The target was the divalent-cation tolerance protein CutA.

Target sequence: MKASACLALTTCPSEDVAQKLASELVKRRLAACVNIIPGITSVYSWQGQVNQDAECKLLIKTRQDVVQAAYNCVIELHPYDVPEWMIIIVAGGSEDYLSWLDNSIKT

Starting minibinder sequence: GKREISKKEFLKIYKDFYENNKDKMPRPIKAVDPEESDDLTFILDDYIIKNKDGSESLVKAISIYDEDDNLVGMMGGKRKVEDIKKDN

A model of the two together, with the target as the first chain:
């Protein structure tokens, strides 16, 4: 693998936005796969208030050397100016799955 | 465009980012103390996009690497160009 695999996390306000983001990431080969988890509830404190929003979570399976390009793609298309973005480095996985992930992402 | 930037350039972008986005999120990034992290590498990628309504936005993303090339931070977002001109 050219670089370590990583899982990038973002949230979307609707499934329509999530589908557009996921499709574009895969089309540009910035992610091998994007899981869309609809129907999440986000509970957080913001500006002195506890908020609760219905959202979608995206699990973006990508590689560390393209994750900045993936982030840029999300920023372009996301309805928020500053979307959530968290990275989890993949410590390991099955050889065949990680090989497929690597081959699906641009070099 | 994508390029390595200096610590001073990063700090300026970070301050501008915080000031322009504090109403949209609690804090953009504070995981790295810039005064204690002289061995970090900062990679900026910025460019202008055209929005659906015909307006333009400046996209900026920064990746932060330690001395072993580990990704240790990221920040980014977009702003409409017209809003940047009003602030300057």
């Amino acid at each position: 693998m050219k670089a370590s695999a990583c899982l990038a996390l973002t949230t979307c306000p609707s499934e329509d936005v999530a589908q557009k983001l996921a499709s574009e990431l895969v089309k540009r080969r910035l992610a091998a796969c994007v899981n869309i988890i609809p129907g999440i509830t986000s509970v957080y404190s913001w500006q002195g208030q506890v908020n609760q929003d219905a959202e979608c979570k995206l699990l973006i399976k990508t590689r560390q050397d393209v994750v900045q390009a993936a982030y840029n793609c999300v920023i372009e298309l996301h309805p928020y100016d500053v979307p959530e973005w968290m990275i989890i480095i993949v410590a390991g996985g099955s050889e065949d799955y990680l090989s497929w992930l690597d081959n699906s992402i641009k070099t | 465009g994508k390029r390595e930037i200096s610590k001073k350039e990063f700090l300026k972008i970070y301050k501008d980012f915080y000031e322009n986005n504090k109403d949209k999120m609690p804090r953009p990034i504070k995981a790295v103390d810039p005064e204690e992290s002289d061995d970090l590498t900062f990679i900026l990628d910025d460019y202008i996009i055209k929005n659906k309504d015909g307006s333009e936005s400046l996209v900026k993303a920064i990746s932060i690497y330690d001395e072993d090339d580990n990704l240790v931070g990221m920040m980014g977002g977009k702003r409409k160009v017209e809003d940047i001109k009003k602030d300057n």

All structures and binding effects described here were predicted by computation, and none should be taken as an experimental result.

## Mutant 1: K22Y/G76Q

K22Y/G76Q was predicted to bind far worse than the starting design, which remained the template, the best design so far. In the binder, loop residue Lys22 had only grazed target Trp46, while Gly76 in strand 4 had made a backbone hydrogen bond to target Tyr71. The mutant could not be placed reliably on CutA. A glutamine may have crowded that close backbone approach, although the two mutations were not tested separately.

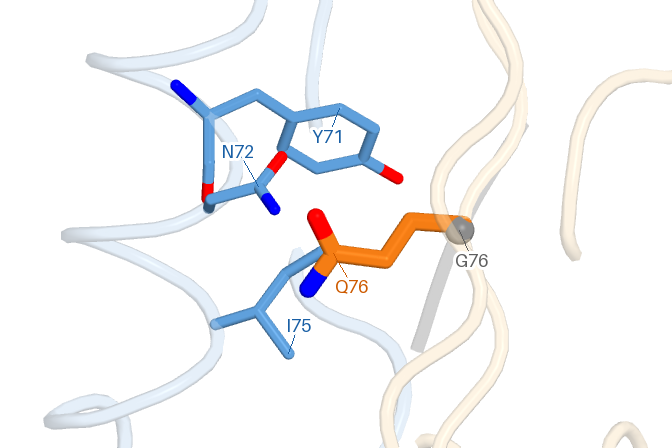
G76Q overlaid on the template's pose, with the old residue in gray, the new side chain in orange and target Tyr71, Asn72 and Ile75 in blue. Here and below, any dashes link polar atoms that lie close in one sampled model; the text goes by what most predictions agree on, which may be fewer bonds.

## Mutant 2: V59A

V59A gave a predicted loss and was discarded. Val59, in binder strand 3, had packed against target Ile75, which the shorter alanine hardly reached. Binder Tyr47 also lost its hydrogen bond and packing with target Glu76, although binder Leu71 gained contact with target Gln64. The valine's branched side chain probably both covered a hydrophobic patch and steadied the neighboring contacts.

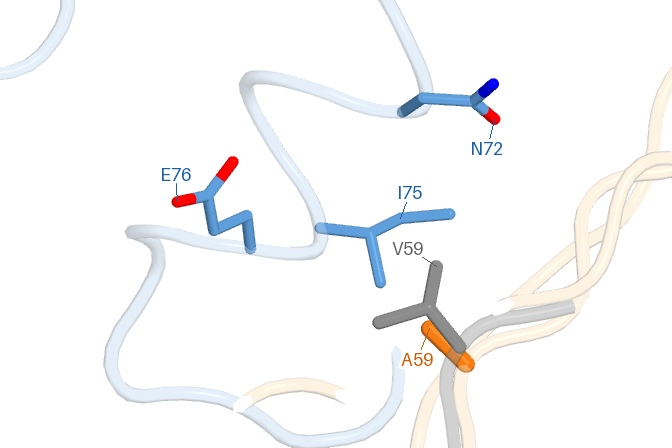
V59A beside target Asn72, Ile75 and Glu76.

## Mutant 3: Y47E/S63K

With Y47E/S63K, predicted affinity fell steeply, and the template was kept. Tyr47 in binder strand 2 had packed against target Asn72 and Glu76 and hydrogen-bonded to both, while Ser63 in strand 3 had bonded to target Gln68. No dependable complex emerged for the mutant. Glutamate may have repelled target Glu76, or lysine may have been too long to replace serine, but the paired change left the cause open.

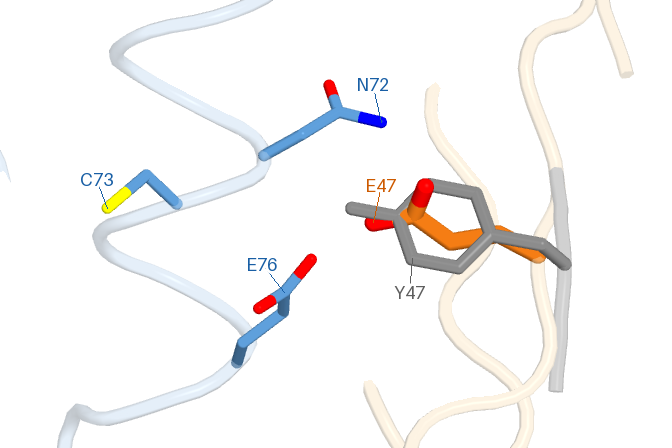
Y47E superimposed on the template's pose, near target Asn72, Cys73 and Glu76.

## Mutant 4: Y47F

Y47F was a poorer predicted binder and was not retained. Phenylalanine, which is tyrosine without the hydroxyl, still lay against target Asn72, but both hydrogen bonds and the packing with target Glu76 disappeared. A new contact between binder Leu71 and target Gln64 did not compensate. This polar stretch of the target helix apparently called for a hydrogen-bonding group as well as a ring.

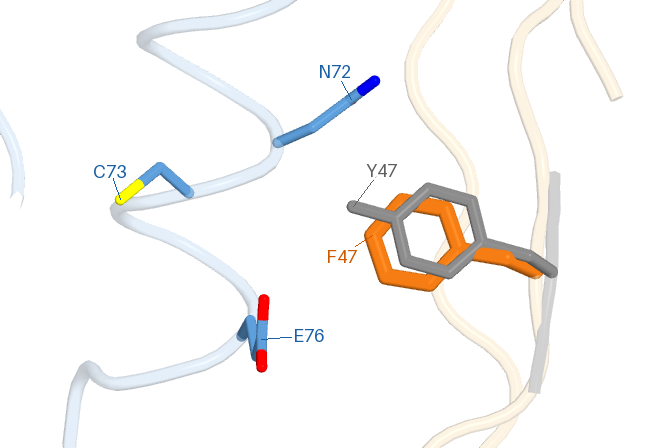
Y47F with target Asn72, Cys73 and Glu76.

## Mutant 5: A61R

A61R was strongly disfavored by the calculation and was dropped. Ala61 in binder strand 3 had rested against target Tyr71 and made a backbone hydrogen bond to target Gln68. With arginine there, the binding arrangement became uncertain. The strand probably ran too close to the target helix to admit a long, charged side chain.

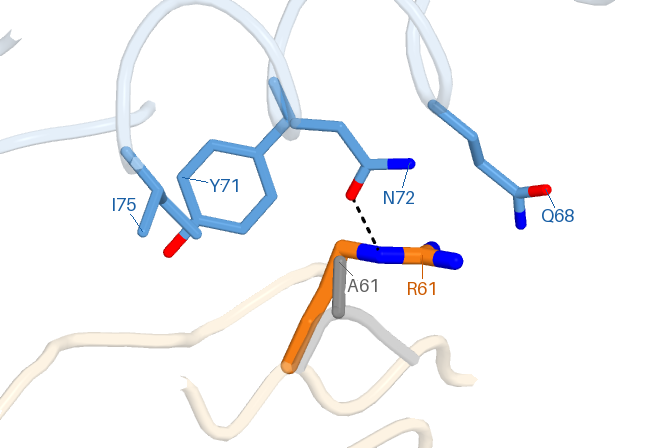
A61R among target Gln68, Tyr71, Asn72 and Ile75.

## Mutant 6: K24A/K60R

K24A/K60R was predicted to bind better and became the template. In a binder loop, Lys24 had formed a salt bridge with target Asp81, whereas Ala24 packed against target Val82. In strand 3, Lys60 had brushed target Ile75, and Arg60 brushed target Asn72 as well. Binder Asp45 also gained a backbone hydrogen bond to target Asn72, and binder Val59 gained packing with target Glu76. Exposed salt bridges often contribute little, so the new contacts may have outweighed that loss, but neither mutation could be credited alone.

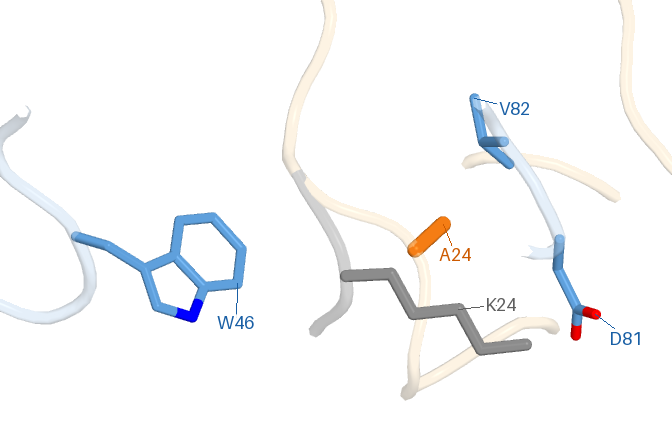
K24A near target Trp46, Asp81 and Val82.

## Mutant 7: I29P

I29P brought a predicted gain and was carried forward. Neither isoleucine nor proline at this binder loop position made lasting contact with CutA, but nearby binder Pro26 gained packing against target Tyr44. Because proline restricts backbone rotation, it may have acted indirectly, holding the loop in a shape suited to the target.

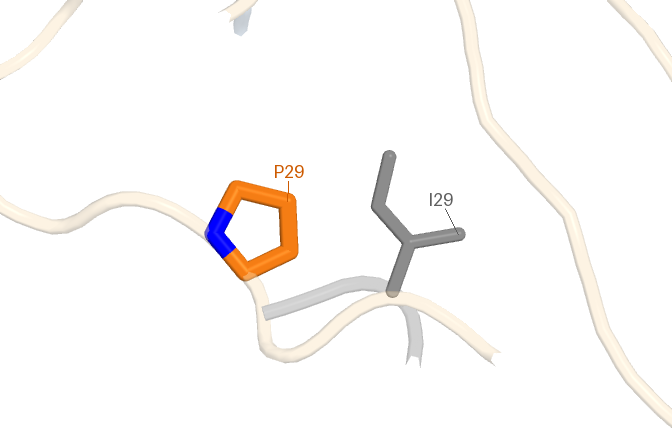
I29P with the previous binder overlaid on the new pose and no target residue near enough to draw.

## Mutant 8: A61S

A61S left predicted affinity about the same, so the template kept alanine. Serine preserved the backbone hydrogen bond to target Gln68 and the packing with target Tyr71, and added hydrogen bonds to target Gln68 and Asn72. Binder Asp45 gained packing with target Gln68, while binder Pro26 lost its contact with target Tyr44. A small side chain evidently fitted, but the added bonds may only have repaid the cost of removing water from the hydroxyl.

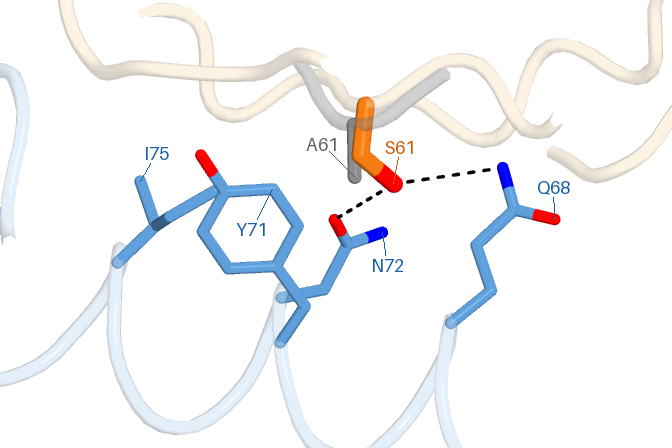
A61S alongside target Gln68, Tyr71, Asn72 and Ile75.

## Mutant 9: F17I

With F17I, predicted affinity rose, and the mutation joined the template. Phe17 in binder helix 1 had packed against target Val82, which isoleucine only skimmed. Binder Asp45 gained packing with target Gln68, and binder Lys78 lost its packing with target Asp81. These contacts did not readily explain the gain, though a smaller side chain may have let the binder settle differently.

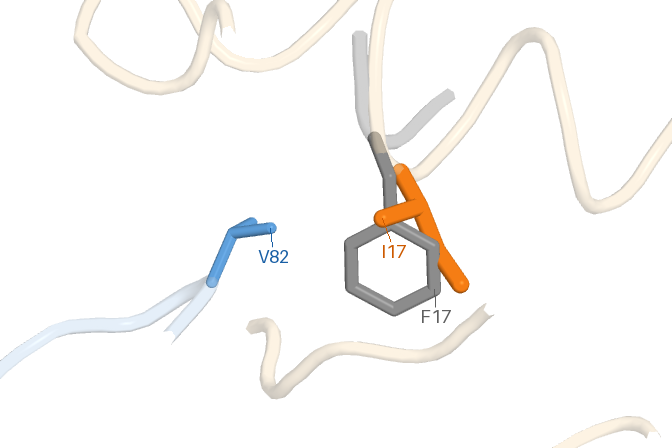
F17I next to target Val82.

## Mutant 10: G77L

G77L caused a large predicted loss and was rejected. Gly77 in binder strand 4 had made only glancing contact with target Ile75, Asp81 and Val82, yet the leucine mutant had no well-defined placement on the target. Light contact need not mean spare room: glycine may have allowed a close approach or a backbone shape that leucine could not.

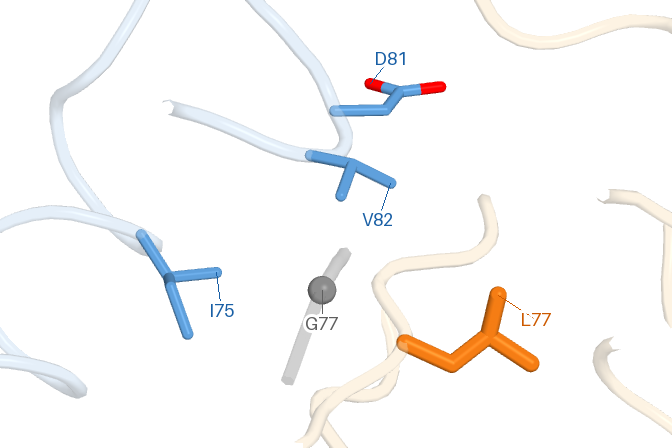
G77L laid over the template's pose, with target Ile75, Asp81 and Val82.

## Mutant 11: G76K

G76K was a far poorer predicted binder, leaving the template unchanged. Binder Gly76 had made a backbone hydrogen bond to target Tyr71, and with lysine no reliable complex was obtained. This single mutation suggested that a long side chain obstructed the approach of strand 4, and that G76Q could have been enough to account for mutant 1.

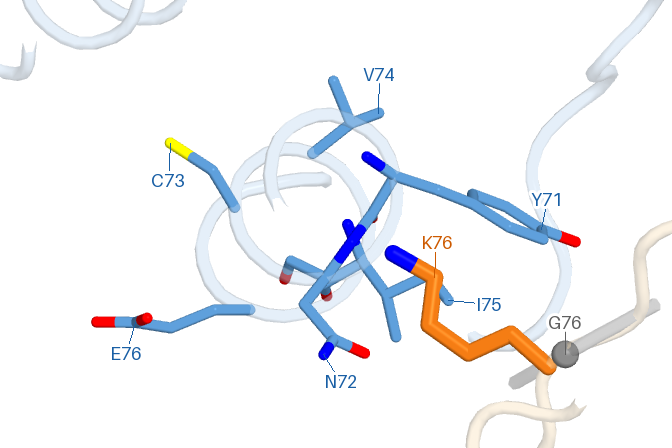
G76K placed on the template's pose, beside target residues Tyr71 through Glu76.

## Mutant 12: L71N

L71N was predicted to bind worse and was set aside. Leu71, in a binder loop, had lightly touched target Gln64 and Val67, while asparagine lightly touched target Gln64 and Ile87. Binder Asp45 also lost its packing with target Gln68. A polar amide may have suited this partly hydrophobic edge less well, although such faint contacts gave only a tentative explanation.

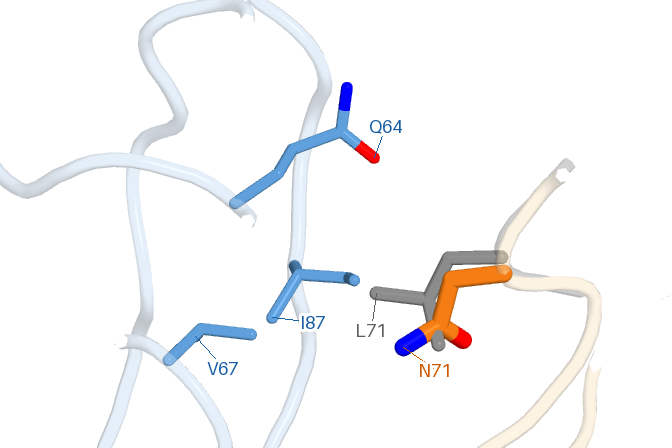
Binder mutation L71N near target Gln64, Val67 and Ile87.

## Mutant 13: M75L

M75L made no appreciable difference to predicted binding, and methionine stayed in the template. At this position in binder strand 4, both side chains made only marginal contact with target Tyr71. Exchanging hydrophobic residues of similar size apparently left the interface undisturbed.

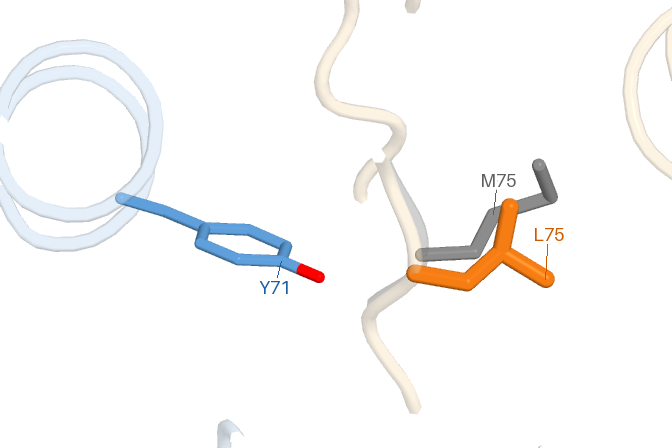
Binder mutation M75L beside target Tyr71.

## Mutant 14: I62L/K78N

For I62L/K78N, predicted affinity fell sharply, and neither mutation was kept. Ile62 in binder strand 3 had scarcely touched target Gln68. Lys78 in strand 4 had hydrogen-bonded to the backbone of target Ile75, Glu76 and His78, and its own backbone had paired with that of target Asp81. The mutant's position on CutA was unresolved. Asparagine, short and neutral, probably could not replace lysine at the end of the target helix, although a contribution from I62L was not excluded.

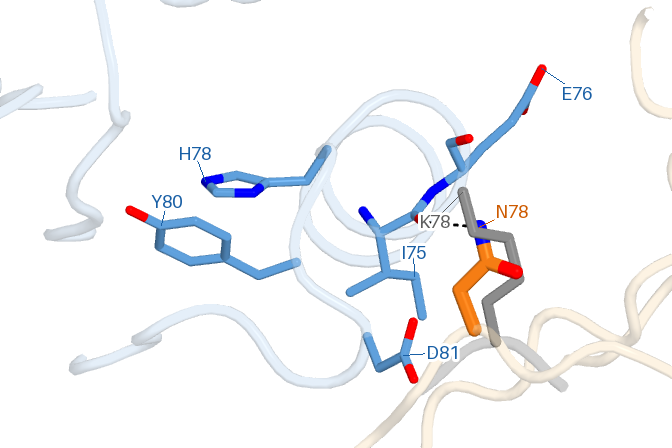
K78N with target Ile75, Glu76, His78, Tyr80 and Asp81.

## Mutant 15: G77I

G77I was heavily disfavored by the calculation and was not adopted. Binder Gly77 had lain just within reach of target Ile75, Asp81 and Val82, whereas isoleucine yielded no trustworthy bound structure. As with leucine, the added bulk seemed to matter more than any hydrophobic match with the target.

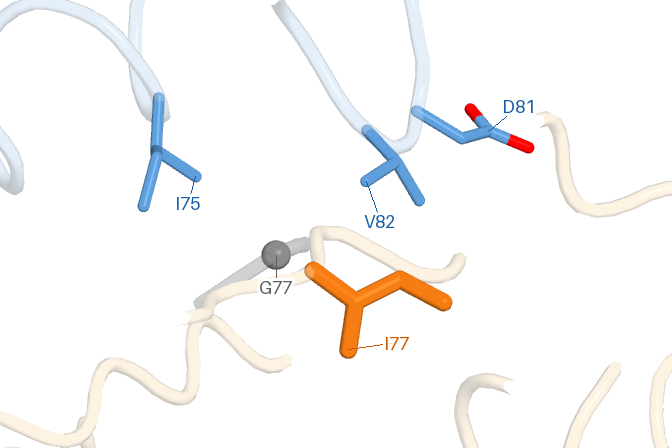
G77I near target Ile75, Asp81 and Val82.

## Mutant 16: K78R

K78R was predicted to bind about as well as the template, which kept lysine. Arginine preserved the hydrogen bonds to the backbone of target Ile75, Glu76 and His78 and the backbone pairing with target Asp81, and it added a salt bridge to that aspartate. Either long, positive side chain seemed able to satisfy the carbonyl groups exposed at the helix end, with no evident benefit from the extra salt bridge.

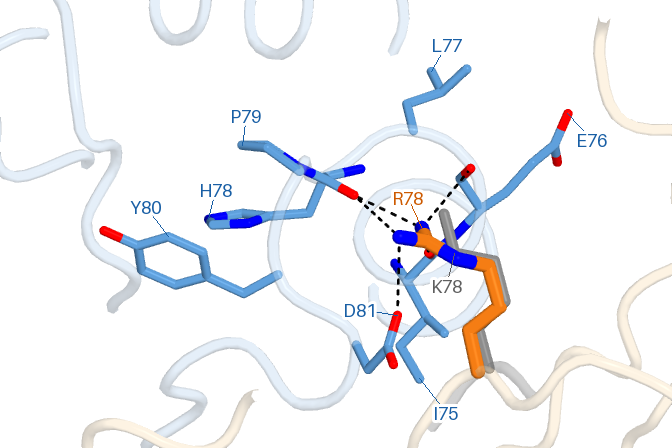
K78R beside target residues Ile75 through Asp81.

## Mutant 17: G77V

G77V produced a large predicted loss, and glycine was retained. The template's light contacts with target Ile75, Asp81 and Val82 gave way to a complex that could not be modelled with confidence. Valine is smaller than leucine or isoleucine, so the result suggested that this binder position had very little room or depended on glycine's backbone freedom.

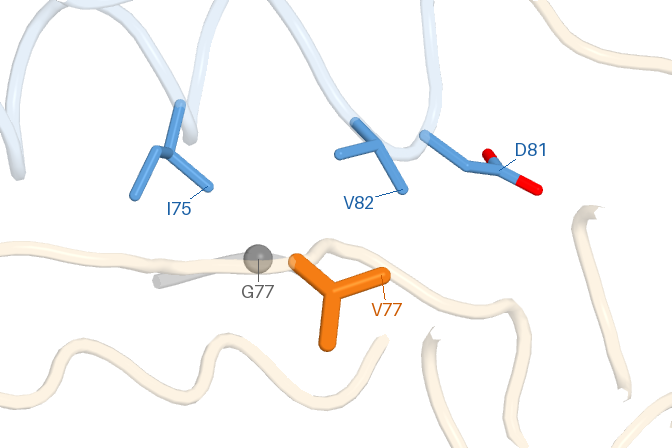
G77V with target Ile75, Asp81 and Val82.

## Mutant 18: G76M

G76M was predicted to bind far worse and was discarded. Where binder Gly76 had supported the backbone hydrogen bond to target Tyr71, methionine gave no convincing bound arrangement. A hydrophobic side chain thus fared like charged lysine, pointing to size or the loss of glycine's flexibility as a likelier cause than polarity.

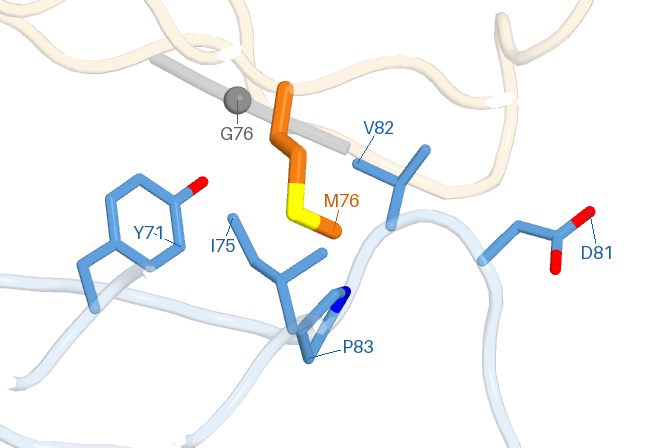
G76M overlaid on the template's pose, among target Tyr71, Ile75, Asp81, Val82 and Pro83.

## What CutA wanted from a binder

The best design overall was mutant 9, which carried F17I/K24A/I29P/K60R. It was predicted to bind far better than the starting design, and its interface was modelled with confidence.

Final sequence: GKREISKKEFLKIYKDIYENNKDAMPRPPKAVDPEESDDLTFILDDYIIKNKDGSESLVRAISIYDEDDNLVGMMGGKRKVEDIKKDN

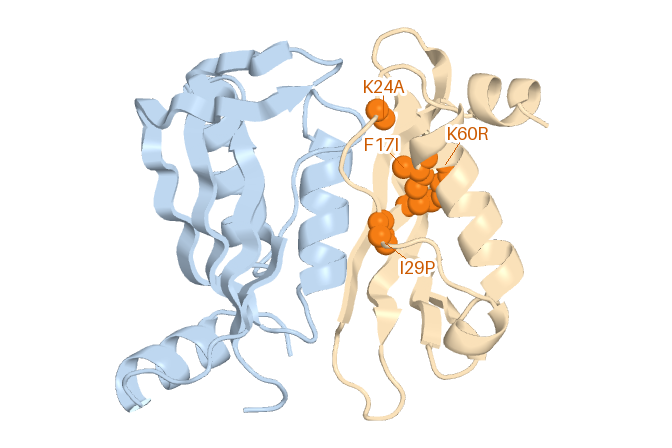
The final complex, with the target in pale blue, the binder in pale orange and the side chains changed by F17I/K24A/I29P/K60R as orange spheres.

The predictions favored binder strands lying close along the target helix from Gln68 to Glu76, held by backbone hydrogen bonds involving binder Ile43, Asp45, Ala61 and Gly76. In the binder, they favored glycine at 76 and 77, a small alanine or serine at 61, valine over alanine at 59, tyrosine with its hydroxyl at 47, and lysine or arginine at 78 to cap the target helix. Binder Met74 covered a largely hydrophobic patch of target Val67, Gln68, Tyr71, Trp85 and Ile87, but no alternative was tested there.

The calculations argued against bulk at binder positions 61, 76 and 77, against trimming Val59 or Tyr47, and against asparagine in place of Leu71. Adding hydrogen bonds or a salt bridge did not by itself raise predicted affinity. The predicted gains came from mutations at the margins of the interface or outside it, which left the central contacts largely intact.